# Editing a nanobody against an SMI1/KNR4 family protein

The target is an SMI1/KNR4 family protein from Bacteroidales.

Target sequence: MKSDYEEIRNLMFKLSHLGVWKFSEEGGFFIGETPYRRTTVWQNTIFPKISMKEVEIMEDEMHRRIAPSYVDFLTSFSNGLRVHRTLSLYGYRYSFKRDAAHNQQPFNLVWINQTEKPRNSTDDMFFIGTYNWDHSYLYVTPDQKVHFCHRWDATSLLTWDSITDMLISEINRIYTLFDDNGMEIDPEHPSIPVI

Starting nanobody, numbered sequentially along its chain: QVQLVESGGGLVQSGDSLRLSCTASGRDFNPDLNGWYRQAPGKRRELVADIFKNGRTYYADSVKGRFTISRDNTKDTVYLQMNSLKPEDTAVYYCNALSYEESDHYWGKGTQVTVSS

Here is the predicted structure of the unmutated complex.
Amino acid sequence: MKSDYEEIRNLMFKLSHLGVWKFSEEGGFFIGETPYRRTTVWQNTIFPKISMKEVEIMEDEMHRRIAPSYVDFLTSFSNGLRVHRTLSLYGYRYSFKRDAAHNQQPFNLVWINQTEKPRNSTDDMFFIGTYNWDHSYLYVTPDQKVHFCHRWDATSLLTWDSITDMLISEINRIYTLFDDNGMEIDPEHPSIPVI
Amino acid sequence: QVQLVESGGGLVQSGDSLRLSCTASGRDFNPDLNGWYRQAPGKRRELVADIFKNGRTYYADSVKGRFTISRDNTKDTVYLQMNSLKPEDTAVYYCNALSYEESDHYWGKGTQVTVSS
Repeated sequence: MKSDYEEIRNLMFKLSHLGVWKFSEEGGFFIGETPYRRTTVWQNTIFPKISMKEVEIMEDEMHRRIAPSYVDFLTSFSNGLRVHRTLSLYGYRYSFKRDAAHNQQPFNLVWINQTEKPRNSTDDMFFIGTYNWDHSYLYVTPDQKVHFCHRWDATSLLTWDSITDMLISEINRIYTLFDDNGMEIDPEHPSIPVI
Repeated sequence: QVQLVESGGGLVQSGDSLRLSCTASGRDFNPDLNGWYRQAPGKRRELVADIFKNGRTYYADSVKGRFTISRDNTKDTVYLQMNSLKPEDTAVYYCNALSYEESDHYWGKGTQVTVSS
């Protein structure tokens, strides 16, 4: 786990030649600044990790427990994650006001598990993120494996043994979709792991 | 500030058509996904249709073939064309926009659609 998080961090920082902005002393980073419309955008984001206090706030709001392996991810590594603006892992959102710092927070983990999940999902599926291409999902099951499914059908189409295995695999795959300048090689190609 | 404003709701008869519009205002707002949700009395809010920036669309089974979502990027407006309306389509319809770079959803205040038999 510790060495896996170090590997994930090293992978995320491979975009450092495109710039790094530490936006939080608690370990928040934007990595890889690229052109976007009339301004710029950050390709990778690591958020400051959270404490069990924020985990408990989310669990109380959802009336259910967060998957133990995802609690470990949130409290030991990052409050969510963004990878090449392609994969978003969700976390605790402190504020819903649109202000200058709103992009320094992840998508709301509570919202994905209460509001927008496939109709055939079950109570033992814990949703942790989405792919930007088609809003397909990642979820964790009680055996702590990670599953990929399409937006409207929770049927597992791909499985990884753990969150860290999924992230190492997916970060490496996603990097093949972008050039050294952080730009998509083929924007029309689906960026999800199963087409 | 981002504001989403719906228009085009009303009272119609079964079999009629309506066109809902949702206009976004706000500096530098470029959502990745626009959608229409609806909420009938006593029911949960449900996704009706959405459209991605690249033009891909999705529809709930209950509206597929009858409703069409489209977007006019020159007007920052998303449309929901609702044909062959049924009483079960009666609901408040909400416009939604999702921005991956802002990590948030934005909602309109809703517009009432009532379909009488």

All structures and effects on binding are computed, not measured.

## 1. E102R + S103A

In the binder's CDR3, Glu102 forms a salt bridge with target Arg98, while Ser103 hydrogen-bonds to target Arg82 and the Gln105 backbone. What does E102R + S103A do?

The design ranks worse than the starting sequence, which remains the parent. Arg102 loses the bridge, and Ala103 keeps only a backbone hydrogen bond to target Arg93. Either loss could be responsible.

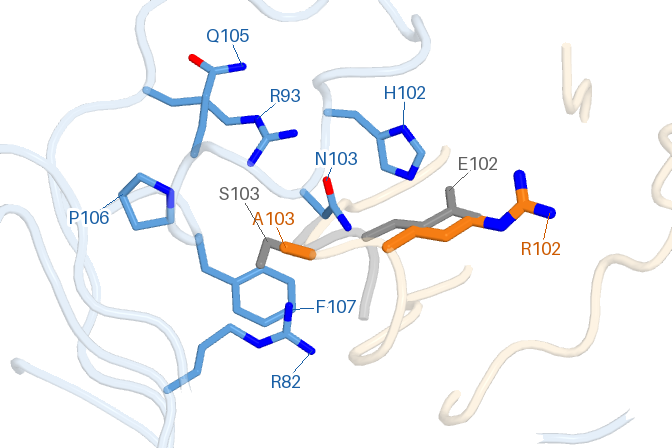
E102R + S103A near target Arg82, Arg93 and His102, with old side chains gray, new ones orange and target residues blue. In every panel, a dashed line is a polar contact in that particular model; the discussion ignores those that don't recur across predictions.

## 2. L98V

CDR3 Leu98 rests against target Phe107. How does the shorter valine compare?

Predicted binding is improved, and L98V joins the parent. Val98 still meets Phe107, and binder His105 gains a hydrogen bond to target Glu116. A compact hydrophobic side chain may let the loop settle more comfortably.

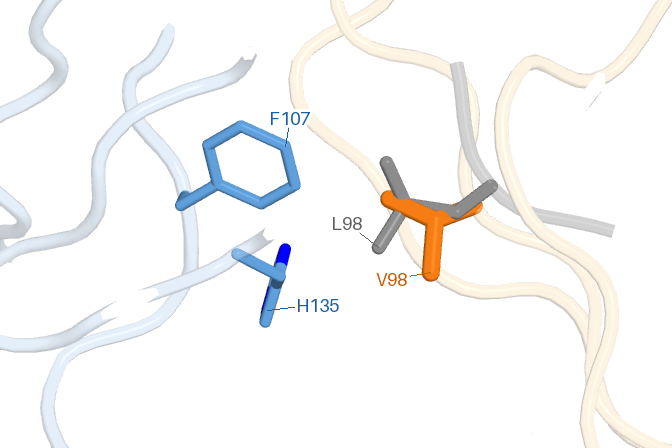
L98V with target Phe107 and His135.

## 3. F52Y + E101D

CDR2 Phe52 lies against target Asp134 and His135, and CDR3 Glu101 pairs with target Arg82 and Arg85. What follows from adding a hydroxyl to one and shortening the other?

This design ranks worse and is dropped. Tyr52 hydrogen-bonds to the target backbone at Asp134 and His135, but Asp101 loses the Arg82 salt bridge, and binder Leu33 and Tyr100 lose interactions with His135. The losses may outweigh the new bonds, though neither edit is isolated.

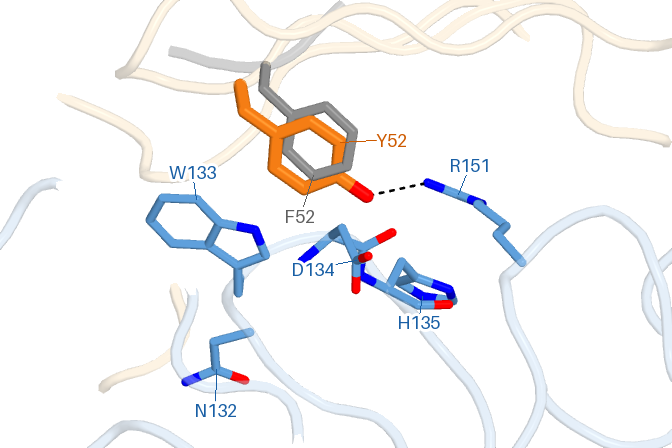
F52Y with target Trp133, Asp134 and His135.

## 4. S99D

Ser99 in CDR3 only grazes target Phe107. What happens with an acid here?

Predicted binding is reduced, so the parent keeps serine. Asp99 brushes target Arg98 and Phe107 without forming a salt bridge. The contacts explain little, but the charge may shed water without finding a partner.

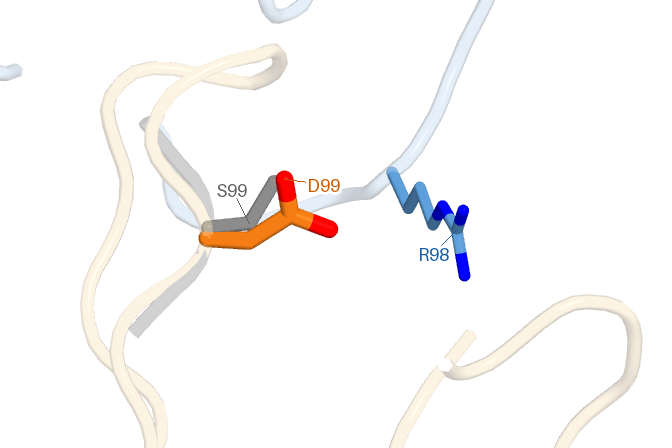
S99D with target Arg98.

## 5. V98P

The parent's Val98 touches target Phe107. How does proline fare in its place?

It ranks worse, and valine stays. Pro98 leaves Phe107 and only skims target His135, while binder His105 parts from target Trp111. Proline's constrained backbone probably reshapes the loop, and salt bridges gained elsewhere do not compensate.

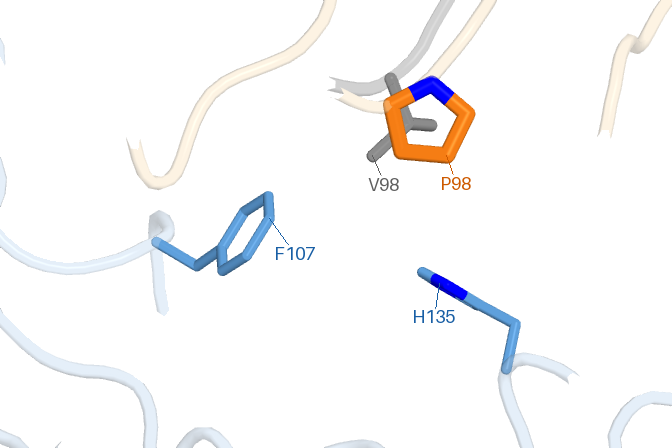
V98P with target Phe107 and His135.

## 6. S99D + H105F

In CDR3, Ser99 sits at the fringe of target Phe107, while His105 touches that ring and hydrogen-bonds to target Trp111 and Glu116. What is the effect of S99D + H105F?

Predicted binding is reduced, and neither edit is kept. Phe105 meets target Tyr90, Phe107, Glu116 and His135 but cannot make histidine's hydrogen bonds. Since S99D ranks worse alone, the effect of H105F remains uncertain.

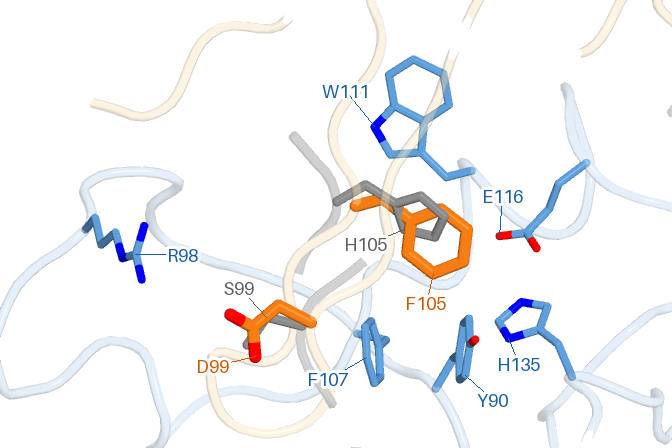
S99D + H105F with target Tyr90, Arg98, Phe107, Trp111 and Glu116.

## 7. V98S

Val98 gives the binder a nonpolar contact with target Phe107. What if it becomes a small polar serine?

The design ranks far worse and is discarded. Ser98 has no persistent contact with the target, and binder Glu101 loses its backbone hydrogen bond to target Arg82. Together with leucine, valine and proline, this suggests that the position needs a hydrophobic side chain that reaches Phe107.

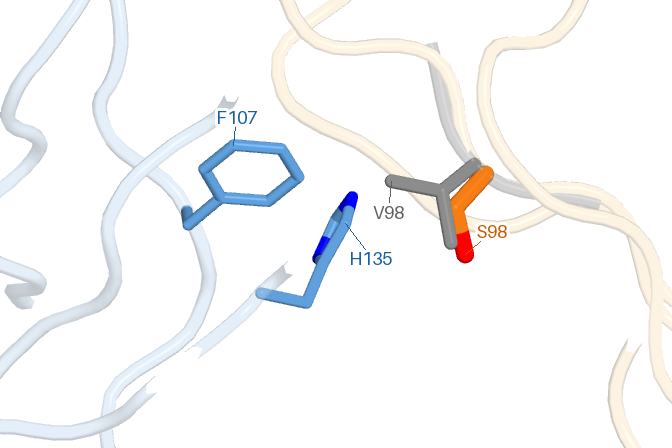
V98S with target Phe107 and His135.

## 8. D104L

CDR3 Asp104 makes a salt bridge with target Arg93. What comes of trading its charge for leucine?

Predicted binding is improved, and D104L is carried forward. Leu104 lies against Arg93 and also reaches target Phe96. Covering nonpolar surface here is probably worth more than the ion pair, which has to compete with water.

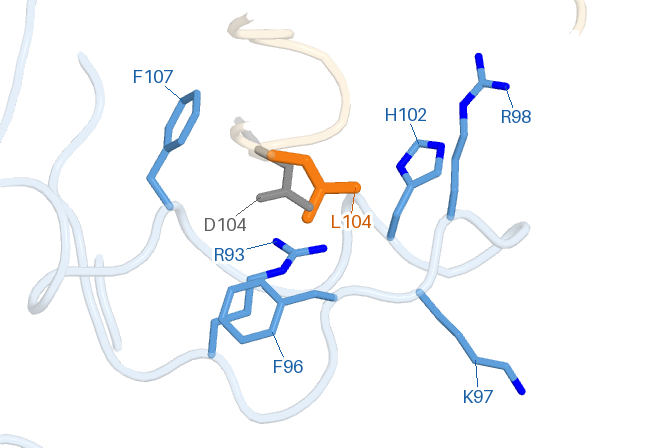
D104L with target Arg93 and Phe96.

## 9. Y100D + S103N

CDR3 Tyr100 touches target Phe107, Asn132 and His135, hydrogen-bonding to the last. Ser103 sits against target Pro106 and Phe107. How does Y100D + S103N rank?

Predicted binding is essentially unchanged, and the parent stands. Asp100 keeps the His135 hydrogen bond but gives up Phe107, while binder Asn103 adds hydrogen bonds to target Arg82 and the Gln105 backbone. A loss and a gain may cancel, or both may be small.

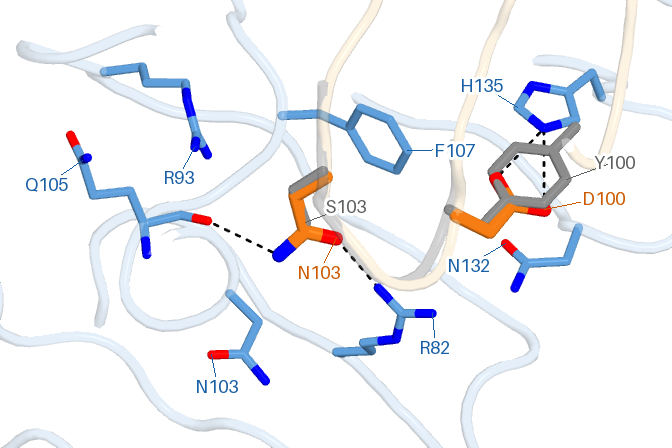
Y100D + S103N with target Arg82, Gln105, Phe107 and His135.

## 10. Y58R + S103F

CDR2 Tyr58 leans on target Trp152, and CDR3 Ser103 on target Pro106 and Phe107. What do arginine and phenylalanine do in these places?

The design ranks better and becomes the parent. Binder Phe103 keeps those neighbours and adds target Phe47, Arg82 and Asn103, apparently filling space that serine leaves open. Arg58 retains Trp152 and hydrogen-bonds to the target Asp134 backbone, although it approaches the like-charged target Arg151. The credit cannot be divided between the edits.

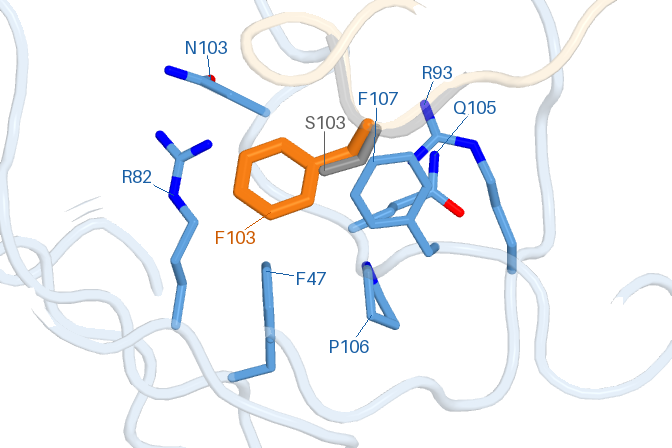
S103F with target Phe47, Arg82, Pro106 and Phe107.

## 11. L33A

Leu33 in CDR1 touches target His135. What is the result of trimming it to alanine?

Predicted binding is greatly reduced, so leucine stays. Ala33 makes no lasting target contact, and framework Gln1 and Arg44 lose theirs too. Leucine probably helps seat the binder against His135, a job a methyl group is too short for.

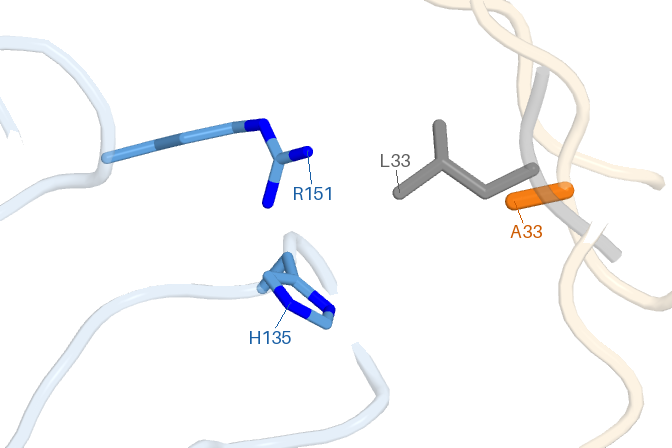
L33A with target His135 and Arg151.

## 12. R56I + L104F

CDR2 Arg56 hydrogen-bonds to the backbone of target Trp133, and CDR3 Leu104 contacts target Arg93 and Phe96. How does R56I + L104F turn out?

It ranks far worse and is set aside. The binder shifts on the target: Ile56 now meets target Arg151 and Trp152, and Phe104 leaves Arg93 to lie along target Phe96, Lys97 and Arg98. The lost hydrogen bond, the bulkier ring or both could drive the move.

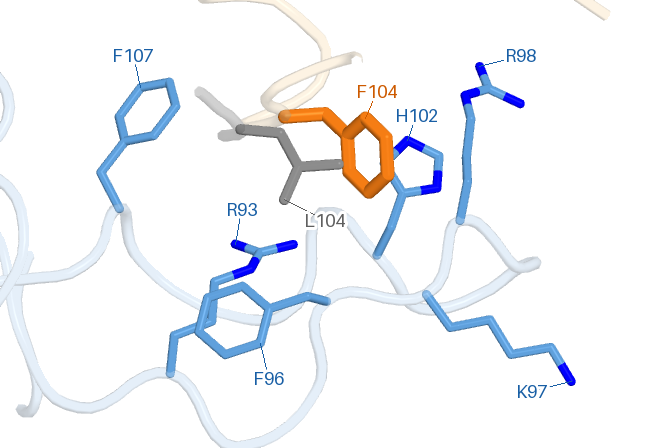
L104F with target Arg93, Phe96, Lys97 and Arg98.

## 13. F52W + Y106L

In this parent, CDR2 Phe52 touches target Trp133 and Asp134, while CDR3 Tyr106 hydrogen-bonds to target Arg98. What happens when one ring grows and the other is removed?

The ranking hardly moves, and the parent is retained. Trp52 lies against target Asp134 and His135. Leu106 loses touch with the target, but binder Phe29 and Leu104 now contact Arg98, which may make up for it.

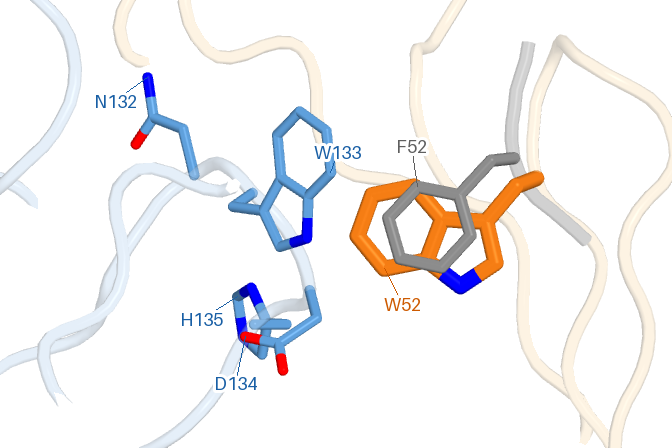
F52W with target Trp133, Asp134 and His135.

## 14. F52M

Binder Phe52 spans target Trp133 and Asp134. How does a flexible methionine compare?

Predicted binding is reduced, and the edit is dropped. Met52 keeps only Asp134. A flat ring probably covers this surface better, consistent with the tryptophan design, although the tyrosine design suggests that a ring alone is no guarantee.

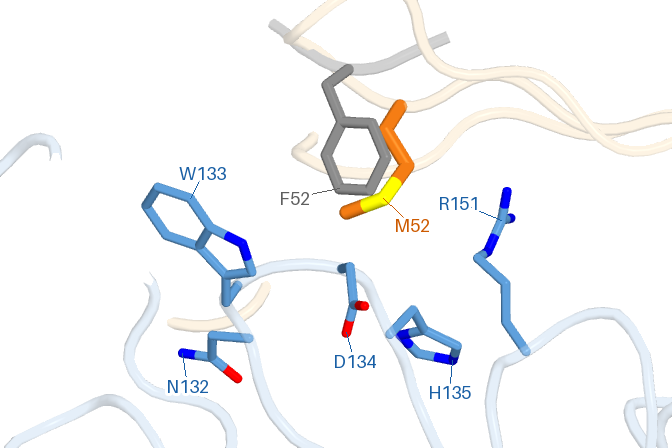
F52M with target Trp133 and Asp134.

## 15. R27P

CDR1 Arg27 hydrogen-bonds through its backbone to target Arg98. What does proline do here?

Predicted binding is about the same, and the parent keeps arginine. Pro27 preserves the bond, presumably through its carbonyl oxygen, so the side chain seems to matter little.

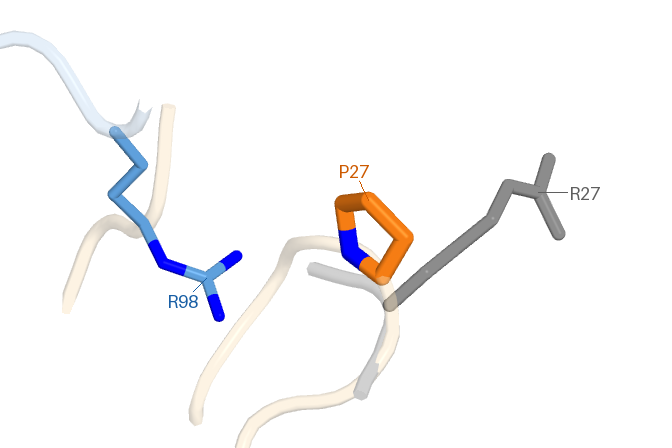
R27P with target Arg98.

## 16. D50E + R58W

In CDR2, Asp50 forms a salt bridge with target Arg151, and Arg58 touches target Asp134 and Trp152. What does enlarging both achieve?

The design ranks worse and is not kept. Glu50 holds the bridge and adds a hydrogen bond to Trp152, while Trp58 touches only Trp152. Losing Asp134 may cost more than is gained by removing a positive charge near Arg151, though Glu50 could also contribute.

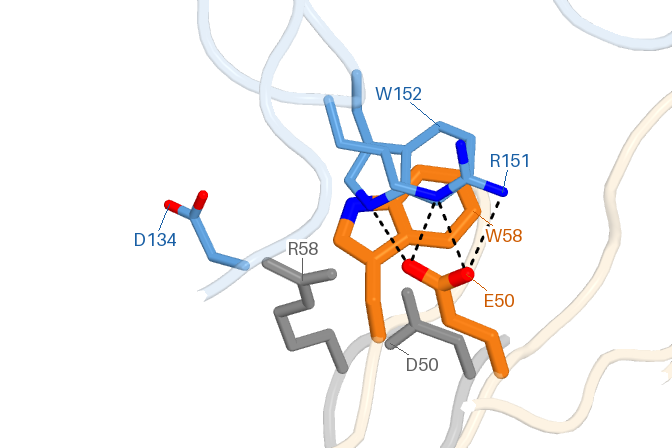
D50E + R58W with target Asp134, Arg151 and Trp152.

## 17. R58Y + E102S

Binder Arg58 hydrogen-bonds to the target Asp134 backbone, and binder Glu102 pairs with target Arg98. Where does R58Y + E102S rank?

It ranks worse, leaving the parent in place. The restored Tyr58 contacts only target Trp152, and Ser102 only target His102. As in design 1, losing the Arg98 salt bridge accompanies a decline, but in both a second edit clouds the cause.

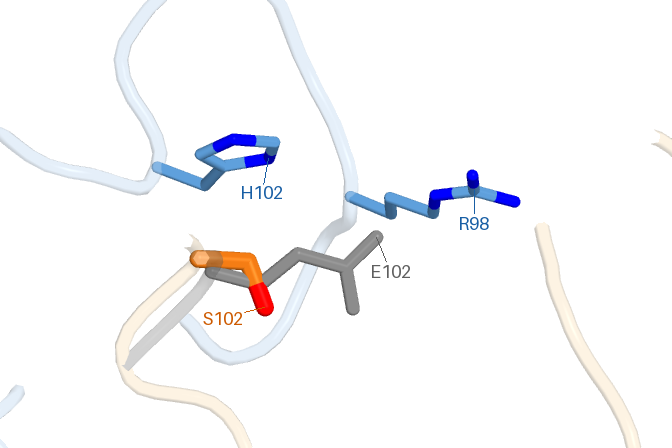
E102S with target Arg98 and His102.

## 18. L33F + R58Y

CDR1 Leu33 meets target His135, while CDR2 Arg58 spans target Asp134 and Trp152. What happens with aromatic rings at both positions?

Predicted binding is reduced, and both edits are dropped. Phe33 keeps His135 and reaches target Arg151, but binder Val98 loses its His135 contact, perhaps through crowding. Tyr58 again misses Asp134. Every design that replaces Arg58 ranks worse, which hints at its value, though each carries another edit.

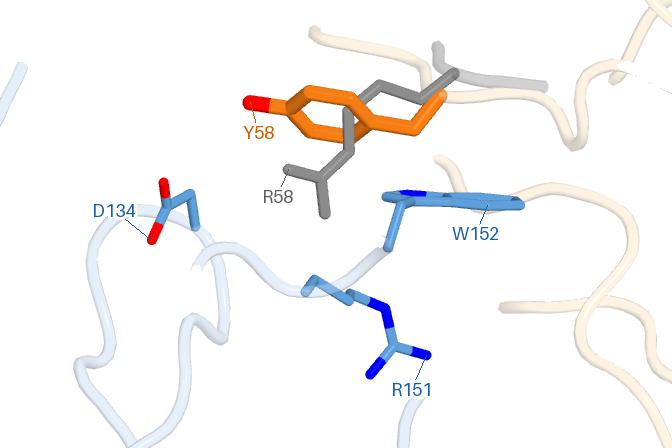
R58Y with target Asp134, Arg151 and Trp152.

## What this target wants from a binder

Design 10 is the best overall, carrying Y58R + L98V + S103F + D104L. It ranks far better than the start, with a confidently predicted interface.

Final sequence: QVQLVESGGGLVQSGDSLRLSCTASGRDFNPDLNGWYRQAPGKRRELVADIFKNGRTRYADSVKGRFTISRDNTKDTVYLQMNSLKPEDTAVYYCNAVSYEEFLHYWGKGTQVTVSS

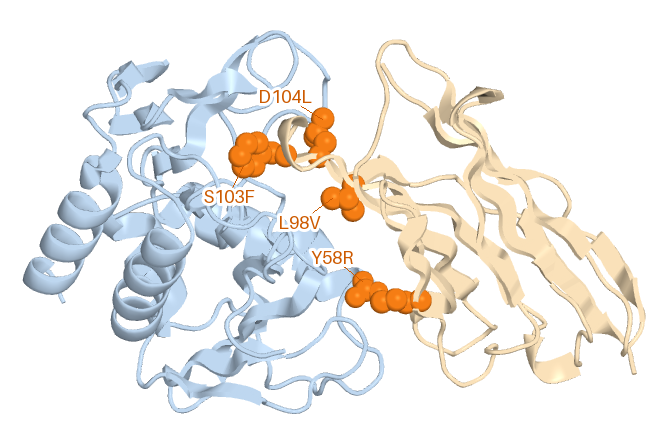
The final complex, with the target pale blue, the binder pale orange and side chains that differ from the start as orange spheres.

The predictions favor hydrophobic side chains of the right size around target Phe96, Phe107 and His135. The clearest evidence, from single edits, supports binder Val98 against Phe107, Leu33 against His135 and Leu104 against Arg93 and Phe96. At binder position 52, a ring is preferred to methionine beside target Trp133 and Asp134.

Paired edits give more tentative support to binder Phe103 among target Phe47, Pro106 and Phe107, and to binder Arg58 reaching the target Asp134 backbone. The best model also keeps binder acids facing target arginines: Asp50 with Arg151, Glu101 with Arg82 and Arg85, and Glu102 with Arg98. Binder His105 supplies a hydrogen bond to target Glu116, while position 27 tolerates proline.

The predictions disfavor alanine at binder position 33, serine or proline at 98, aspartate at 99 and the combination R56I + L104F. A salt bridge is not automatically the best choice: at position 104, predicted binding is improved when one gives way to a hydrophobic contact.